Editing a nanobody against alkylmercury lyase

The site on bacterial alkylmercury lyase posed a problem of mixed chemistry. Aromatic and aliphatic side chains from its helices and loops lay among charged ones, and a nanobody had to cover the greasy patches without stranding a charge away from water. All structures here were computed, and every gain or loss in binding is a prediction, with no measurement behind it.

Target sequence: MIDQDLTQQAFTTILKHFVATGRAPHYGELANALEVGMEEAREVQRAAVEASPIASCWLAHDTDHIESYAPFSNVPTQYLISVDGTRKWYGQCGMESLAVRWLFPGQEVVVESRCLDCGESIRVRARDEEILEIEPETAVGYMPSPFAASRVGSAAFN

Starting nanobody: EVQLQASGGGLVQAGGSLRLSCAASRSIIGIFLLGWYRQAPGKQRELVASISILDETYYPDSVKGRFAISRDNAENTVYLQMNSLKPEDTAVYYCNTGDSQADRFWGQGTQVTVSS

Here is the predicted structure of the unmutated complex.
Amino acid sequence: MIDQDLTQQAFTTILKHFVATGRAPHYGELANALEVGMEEAREVQRAAVEASPIASCWLAHDTDHIESYAPFSNVPTQYLISVDGTRKWYGQCGMESLAVRWLFPGQEVVVESRCLDCGESIRVRARDEEILEIEPETAVGYMPSPFAASRVGSAAFN
Amino acid sequence: EVQLQASGGGLVQAGGSLRLSCAASRSIIGIFLLGWYRQAPGKQRELVASISILDETYYPDSVKGRFAISRDNAENTVYLQMNSLKPEDTAVYYCNTGDSQADRFWGQGTQVTVSS
């Protein structure tokens, strides 16, 4: 039986590793961070991915290696995320990529992607609550919020 | 959708303390950022504390050292401990969340009044 407290600790440890390194940890790195054996780390990693309250978390097919751990992708996607112009990650979709700003309060987060309708480059720069810049400006209407922001159809920018 | 209910406000004398609570209708484990804001009459809403899913906290200088945010994932509740309260801390206090879909949810406010 997998310890629920250890699973929660694994959940945040994986995210911290992504933030620090740009990639998911191998379960051996997770074992060291959690101070457990390799087999327990594999089990806890799988439990953290499977019990994640966030839908975009999964292991690569037929492996014990993380492929997606929202808001991040461990494999290249069209969604390139940067903070303060340097540190880079890949996202699974536009909304998850933009949600990275919640992990870096007070800092500028830039998401670069392609328009799903026309293929043109889109760049969004944000800090906290504010969308500071959107190129092209016509993309503003497609970033949804339950209160006032625009909606993102099919998880993409237009 | 997450519904948020802030409570614990009231009348307190300067120098006193209050602890605000924000109960969430769903688990807060997957919420990337939890925050407390306040709005005084005639002023814009301002951030007073936030805590990320990575347990990193932020406070503006106006409250740093006096306010402390925390969360209890088991109770789906976010707390704001407010110490050494001043009359200028008088405001309606709101909690909010930012989730993995970049959505922002706001709770109903609770009034804090600090008398001199």

Residues are numbered sequentially along each chain, not by an antibody scheme. Each round edited the parent, the best design up to that point.

At the outset, the nanobody's CDR1 placed F32 among target I54, P71, A99, W102 and L103, while CDR2 lay against the helix carrying target F11, L15, K16 and V19. Framework Y37 and CDR3 R104 both engaged target E129.

Round 1 combined I53Y and L54F in CDR2 with G98L and D99V in CDR3, and the modelled interface deteriorated sharply. No reliable pose emerged. Binder I53 and L54 had rested on target L15 and its neighbors, where aromatic rings may have been too bulky, but the four edits could not be separated.

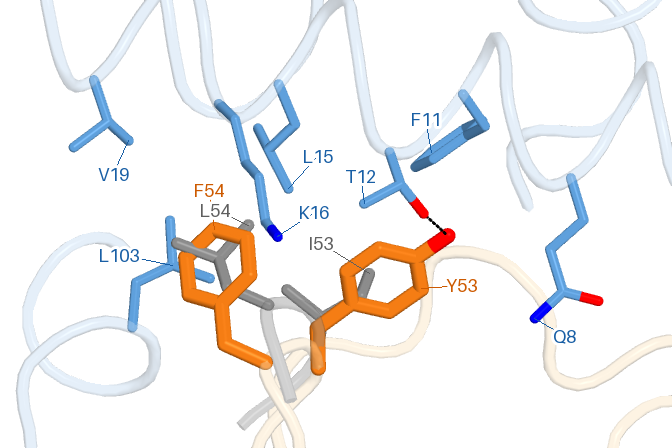
Binder edits I53Y and L54F near target F11, L15, K16 and V19, with old side chains gray, new ones orange and target residues blue. Throughout, dashed lines are the polar contacts of just the one model drawn; the discussion ignores those that don't recur across predictions.

Round 2 tried F32Q alone, which was expected to give a far weaker binder. The glutamine hydrogen-bonded to the backbone of target A70 but gave up the ring's packing, and the pose shifted. One polar bond apparently could not pay for vacating a hydrophobic pocket.

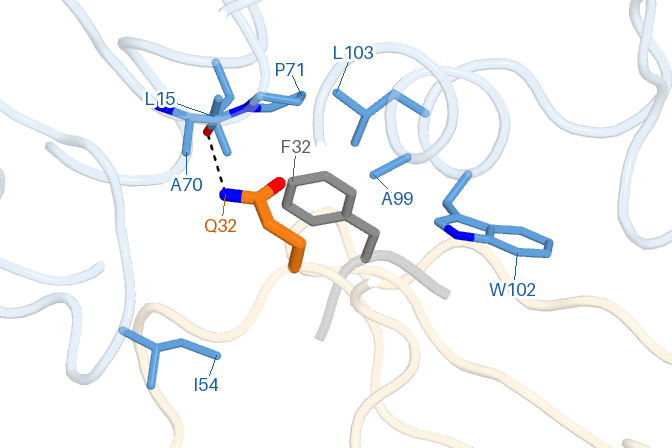
Binder F32Q among target A70, P71, W102 and L103.

In round 3, L54E, D99Q, S100I and R104L together underperformed badly in silico, leaving the pose uncertain. The set put a charge where binder L54 had packed and removed the salt bridge from binder R104 to target E129; either could have contributed.

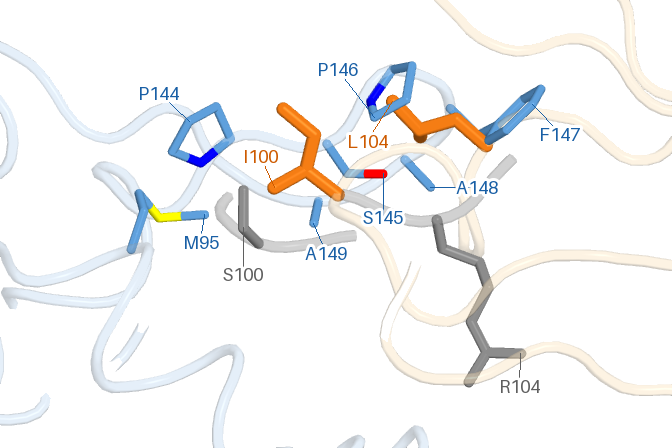
Binder R104L and S100I laid onto the parent's pose, near target M95, P146 and F147.

G98F, in round 4, left predicted binding about level. Where glycine had grazed target W102, the ring packed against it and target E129. However, the pose moved and CDR3 lost contacts with target M95, E96 and L98, perhaps cancelling the gain. The parent stayed.

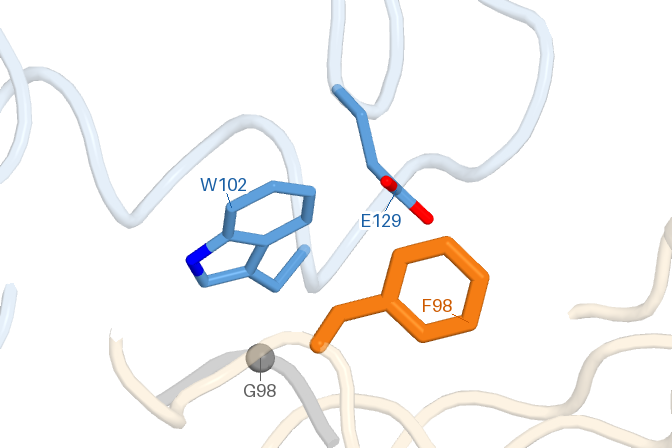
Binder G98F beside target W102 and E129.

Round 5 introduced D99F, S100Y, D103G and F105V, all in CDR3, and the modelled interface deteriorated. Binder F99 reached target W102, but Y100 lacked the serine's contact with target I54, and binder A102 left target M95, L98 and A99. The added rings seemed to displace the loop.

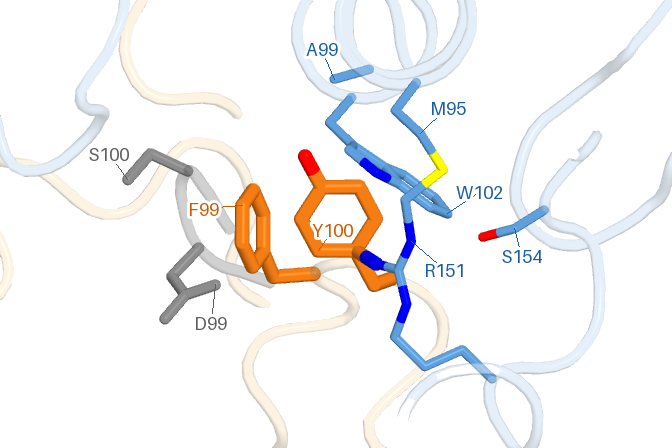
Binder S100Y and D99F near target M95, A99 and W102, with the old binder laid onto the new pose.

The lone edit of round 6, R104A, was expected to hurt. Arginine had packed on target W102 and paired with target E129, whereas alanine made no lasting contact and the pose shifted. In this parent, the arginine probably helped hold CDR3 in place.

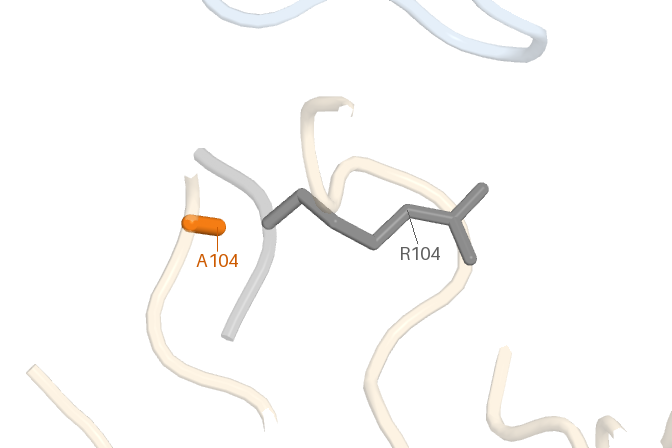
Binder R104A, with the old binder laid onto the new pose and no target residue close enough to draw.

With L54D, N96R, Q101F and D103L, round 7 produced a design expected to bind much more weakly. The model found no trustworthy placement. Binder position 54 again became acidic, and phenylalanine could not reproduce the hydrogen bond from binder Q101 to target E96, though neither effect was isolated.

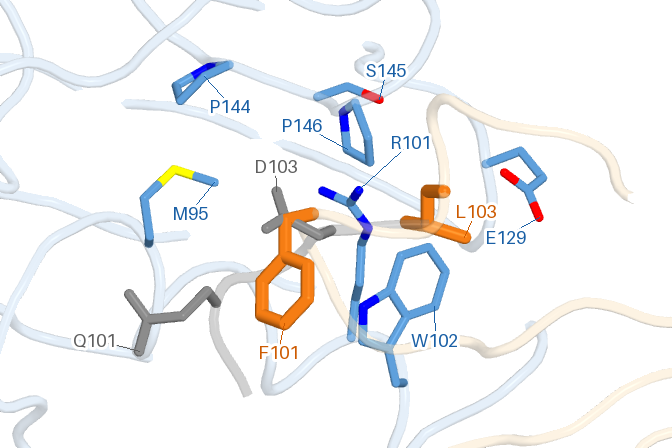
Binder Q101F and D103L laid onto the parent's pose, near target M95, W102 and E129.

Round 8 made the CDR2 edit S52K, which underperformed in silico. Lysine packed on target W102, which serine had only brushed, but the nanobody adopted a different pose. The long, charged side chain may not have fitted the original arrangement.

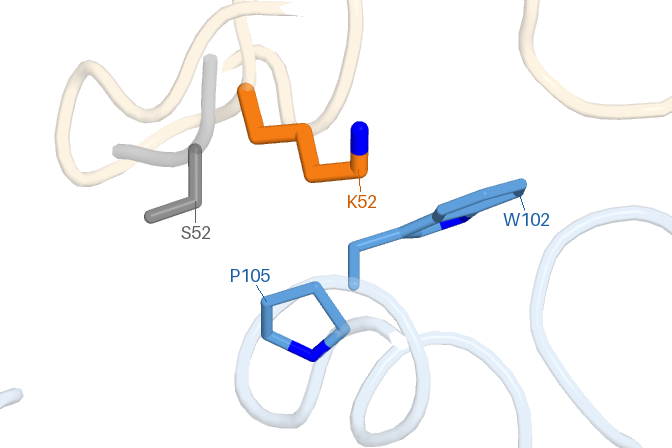
Binder S52K beside target W102 and P105.

Round 9 joined L54E to A102Y and D103I, and the modelled interface deteriorated severely, with no dependable pose. Besides acidifying CDR2, this put a large ring where binder A102 had nestled against target M95, L98 and A99.

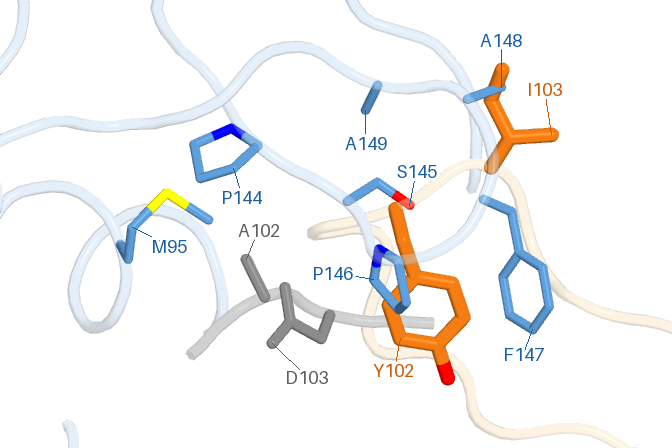
Binder A102Y and D103I laid onto the parent's pose, near target M95, P144 and P146.

Round 10 isolated L54E, and it was expected to hurt greatly. This edit alone left the model unable to settle on a pose. Leucine had covered target L15, K16 and V19, so the patch apparently wanted hydrocarbon despite its lysine. That may account for much of rounds 3, 7 and 9.

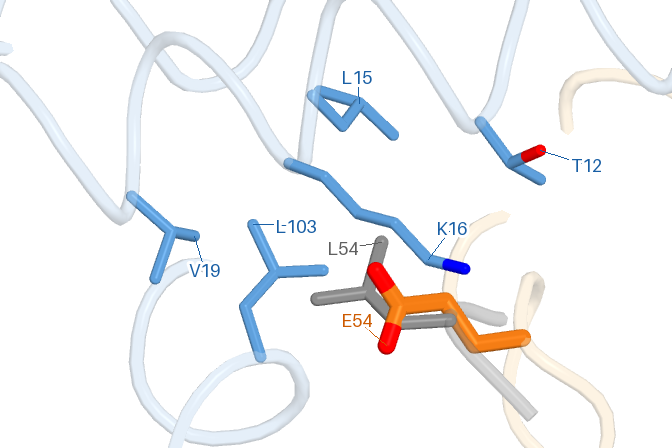
Binder L54E near target L15, K16 and V19.

F32G, L33R and G98D made up round 11 and fell far short of the parent in silico. No credible pose remained. Removing the binder's F32 ring while placing two charges near target W102 plausibly spoiled the hydrophobic center of the interface.

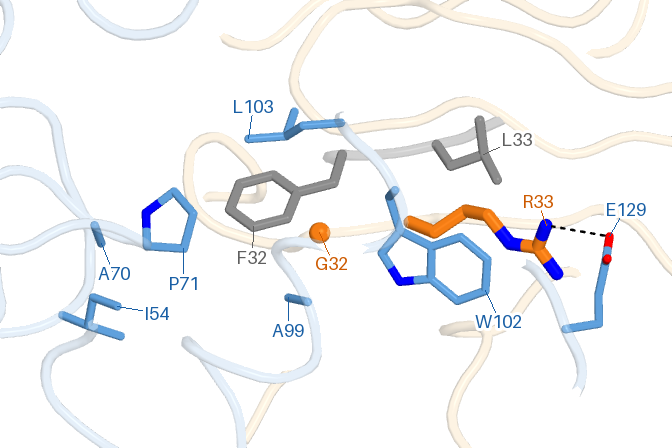
Binder F32G and L33R near target P71, W102 and L103.

Round 12 tested E56I in CDR2, and the modelled interface improved. Glutamate had scarcely reached target L103, while isoleucine packed on target F104 and P105, a nonpolar surface that probably suited it better. As the pose shifted, binder S52 hydrogen-bonded to the backbone of target L103 and binder L33 met target P105, although CDR3 lost contacts. This became the parent.

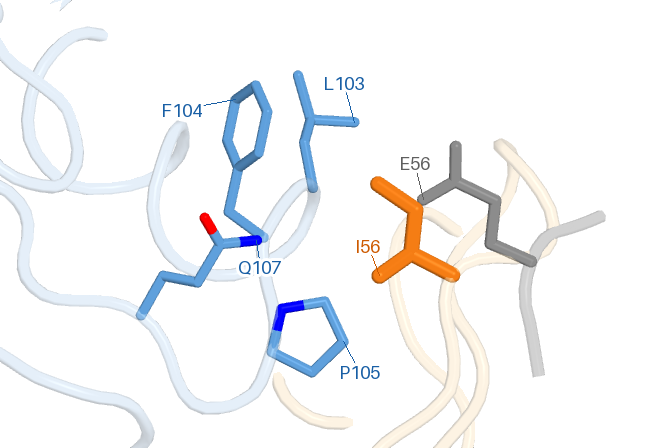
Binder E56I beside target L103, F104 and P105.

In round 13, G30W, L54W, D99Y and Q101T gave a design expected to be a much weaker binder. Binder W30 packed on target F11, A51 and P53, and binder W54 spread from target T12 to P105. Yet binder F32 lost target I54 and W102, suggesting that bulk at the edges had pried the center loose.

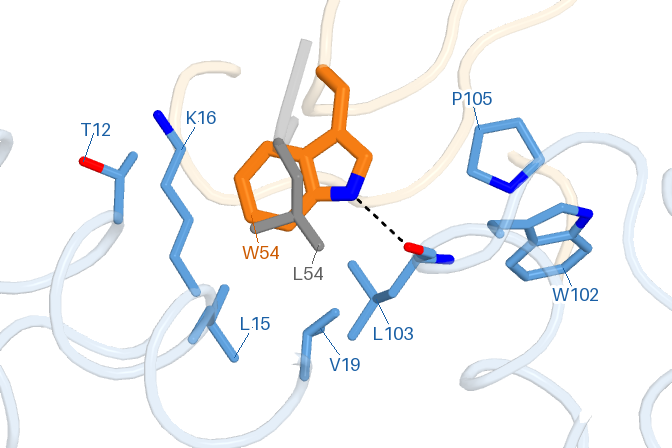
Binder L54W among target T12, L15, K16, L103 and P105.

Round 14 brought F32W, T97M, D99L and Q101T, and the design roughly tied its parent in silico. Tryptophan kept the phenylalanine's contacts and added target A70 and A99, while binder T101 packed near target E96. The pocket seemed to tolerate a larger ring, but the set was not kept.

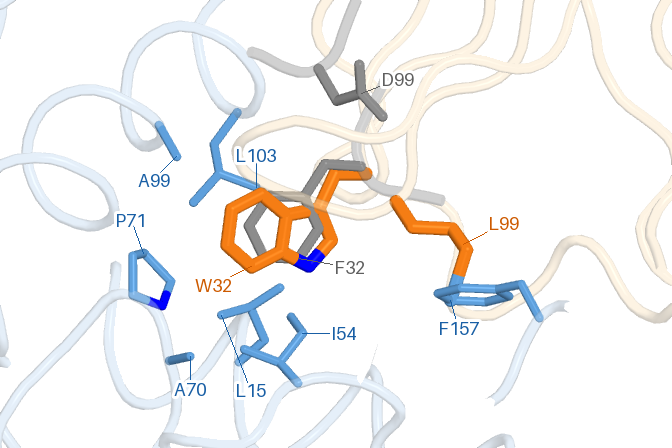
Binder F32W and D99L near target I54, A70, P71 and L103.

A102S, the CDR3 edit of round 15, was expected to help. Neither alanine nor serine touched the target consistently in this pose, so the contacts did not explain the gain. The edit was carried forward.

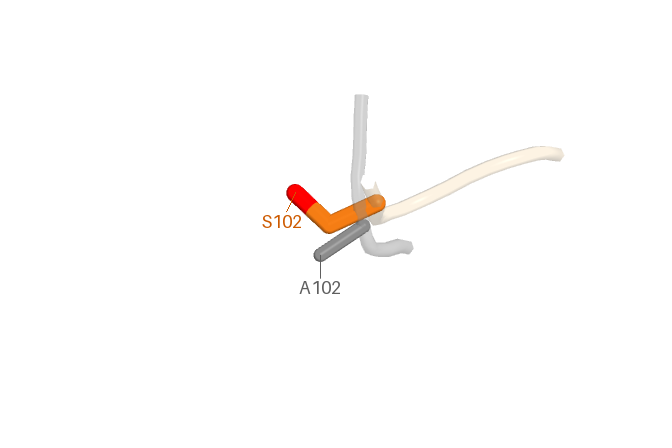
Binder A102S, with the old binder laid onto the new pose and no target residue near enough to show.

Round 16 combined I29A, G30H, Y58H and G98I, and outperformed the parent in silico. Where two glycines had made only glancing contact, binder H30 packed on target F11 and binder I98 on target W102. Binder A29 and H58 kept their predecessors' partners. In the shifted pose, binder S27, Y37 and S102 gained hydrogen bonds to target Q8, E129 and W102, respectively. Filling the space beside the glycines may have helped, but no edit could be credited alone. All four were kept.

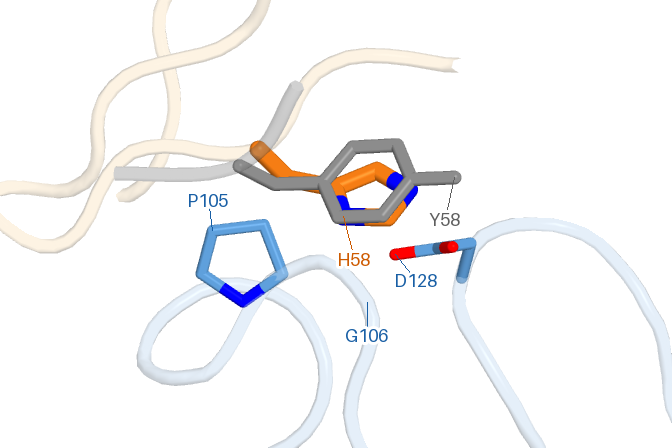
Binder Y58H beside target P105, G106 and D128.

Round 17 made the CDR2 edit D55E, with no clear change in the modelled interface. Aspartate had formed a salt bridge with target K16, which the longer glutamate hardly reached. That pairing apparently contributed little, and the parent was retained.

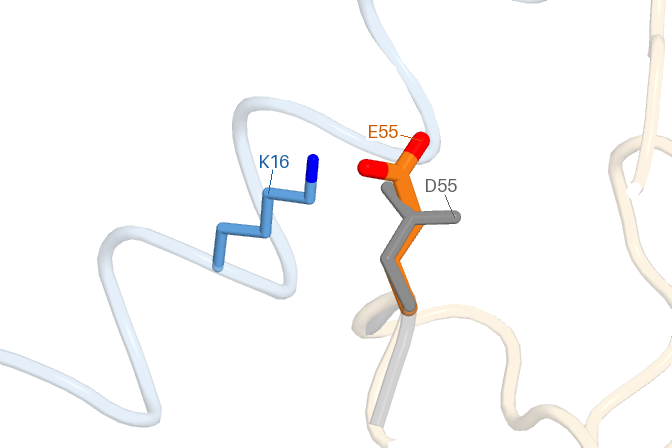
Binder D55E beside target K16.

With S27I, D103R and R104A, round 18 yielded a design expected to be a stronger binder. Binder I27 traded a hydrogen bond to target Q8 for packing on target Q4, and binder R103 just grazed target P53. Binder A104 gave up the salt bridge to target E129 and packed on target P146. Binder H30 gained a hydrogen bond to the backbone of target A48, while CDR2 lost some packing on target F11 and L15. Since R104A had hurt in round 6, its effect probably depended on the pose or the accompanying edits. All three were adopted.

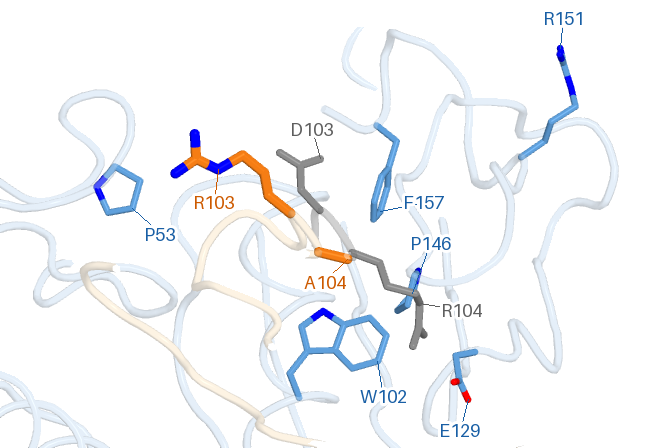
Binder R104A and D103R near target P53, W102, E129 and P146.

That design was the best overall, with a confidently modelled interface and far stronger predicted binding than the start. It carried S27I, I29A, G30H, E56I, Y58H, G98I, A102S, D103R and R104A.

Final nanobody: EVQLQASGGGLVQAGGSLRLSCAASRIIAHIFLLGWYRQAPGKQRELVASISILDITHYPDSVKGRFAISRDNAENTVYLQMNSLKPEDTAVYYCNTIDSQSRAFWGQGTQVTVSS

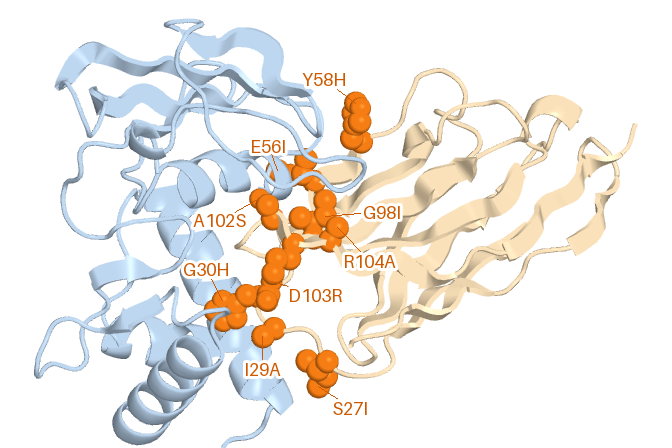
The whole final complex, with the target pale blue, the binder pale orange and side chains that differ from the start as orange spheres.

For this target, the predictions favored a hydrophobic center: an aromatic ring at binder position 32 against target P71, W102 and L103, leucine at binder position 54 against target K16 and V19, and isoleucine at binder position 56 on target F104 and P105. Around that center, the best model used binder H30 on target F11 and binder I98 on target W102, with hydrogen bonds from binder Y37, S52, Q101 and S102. Its salt bridge to target E129 had proved dispensable only in the later design. The predictions argued against glutamine at binder position 32, an acid at 54, lysine at 52, and adding several bulky rings at once, since new contacts counted for little when existing packing was lost.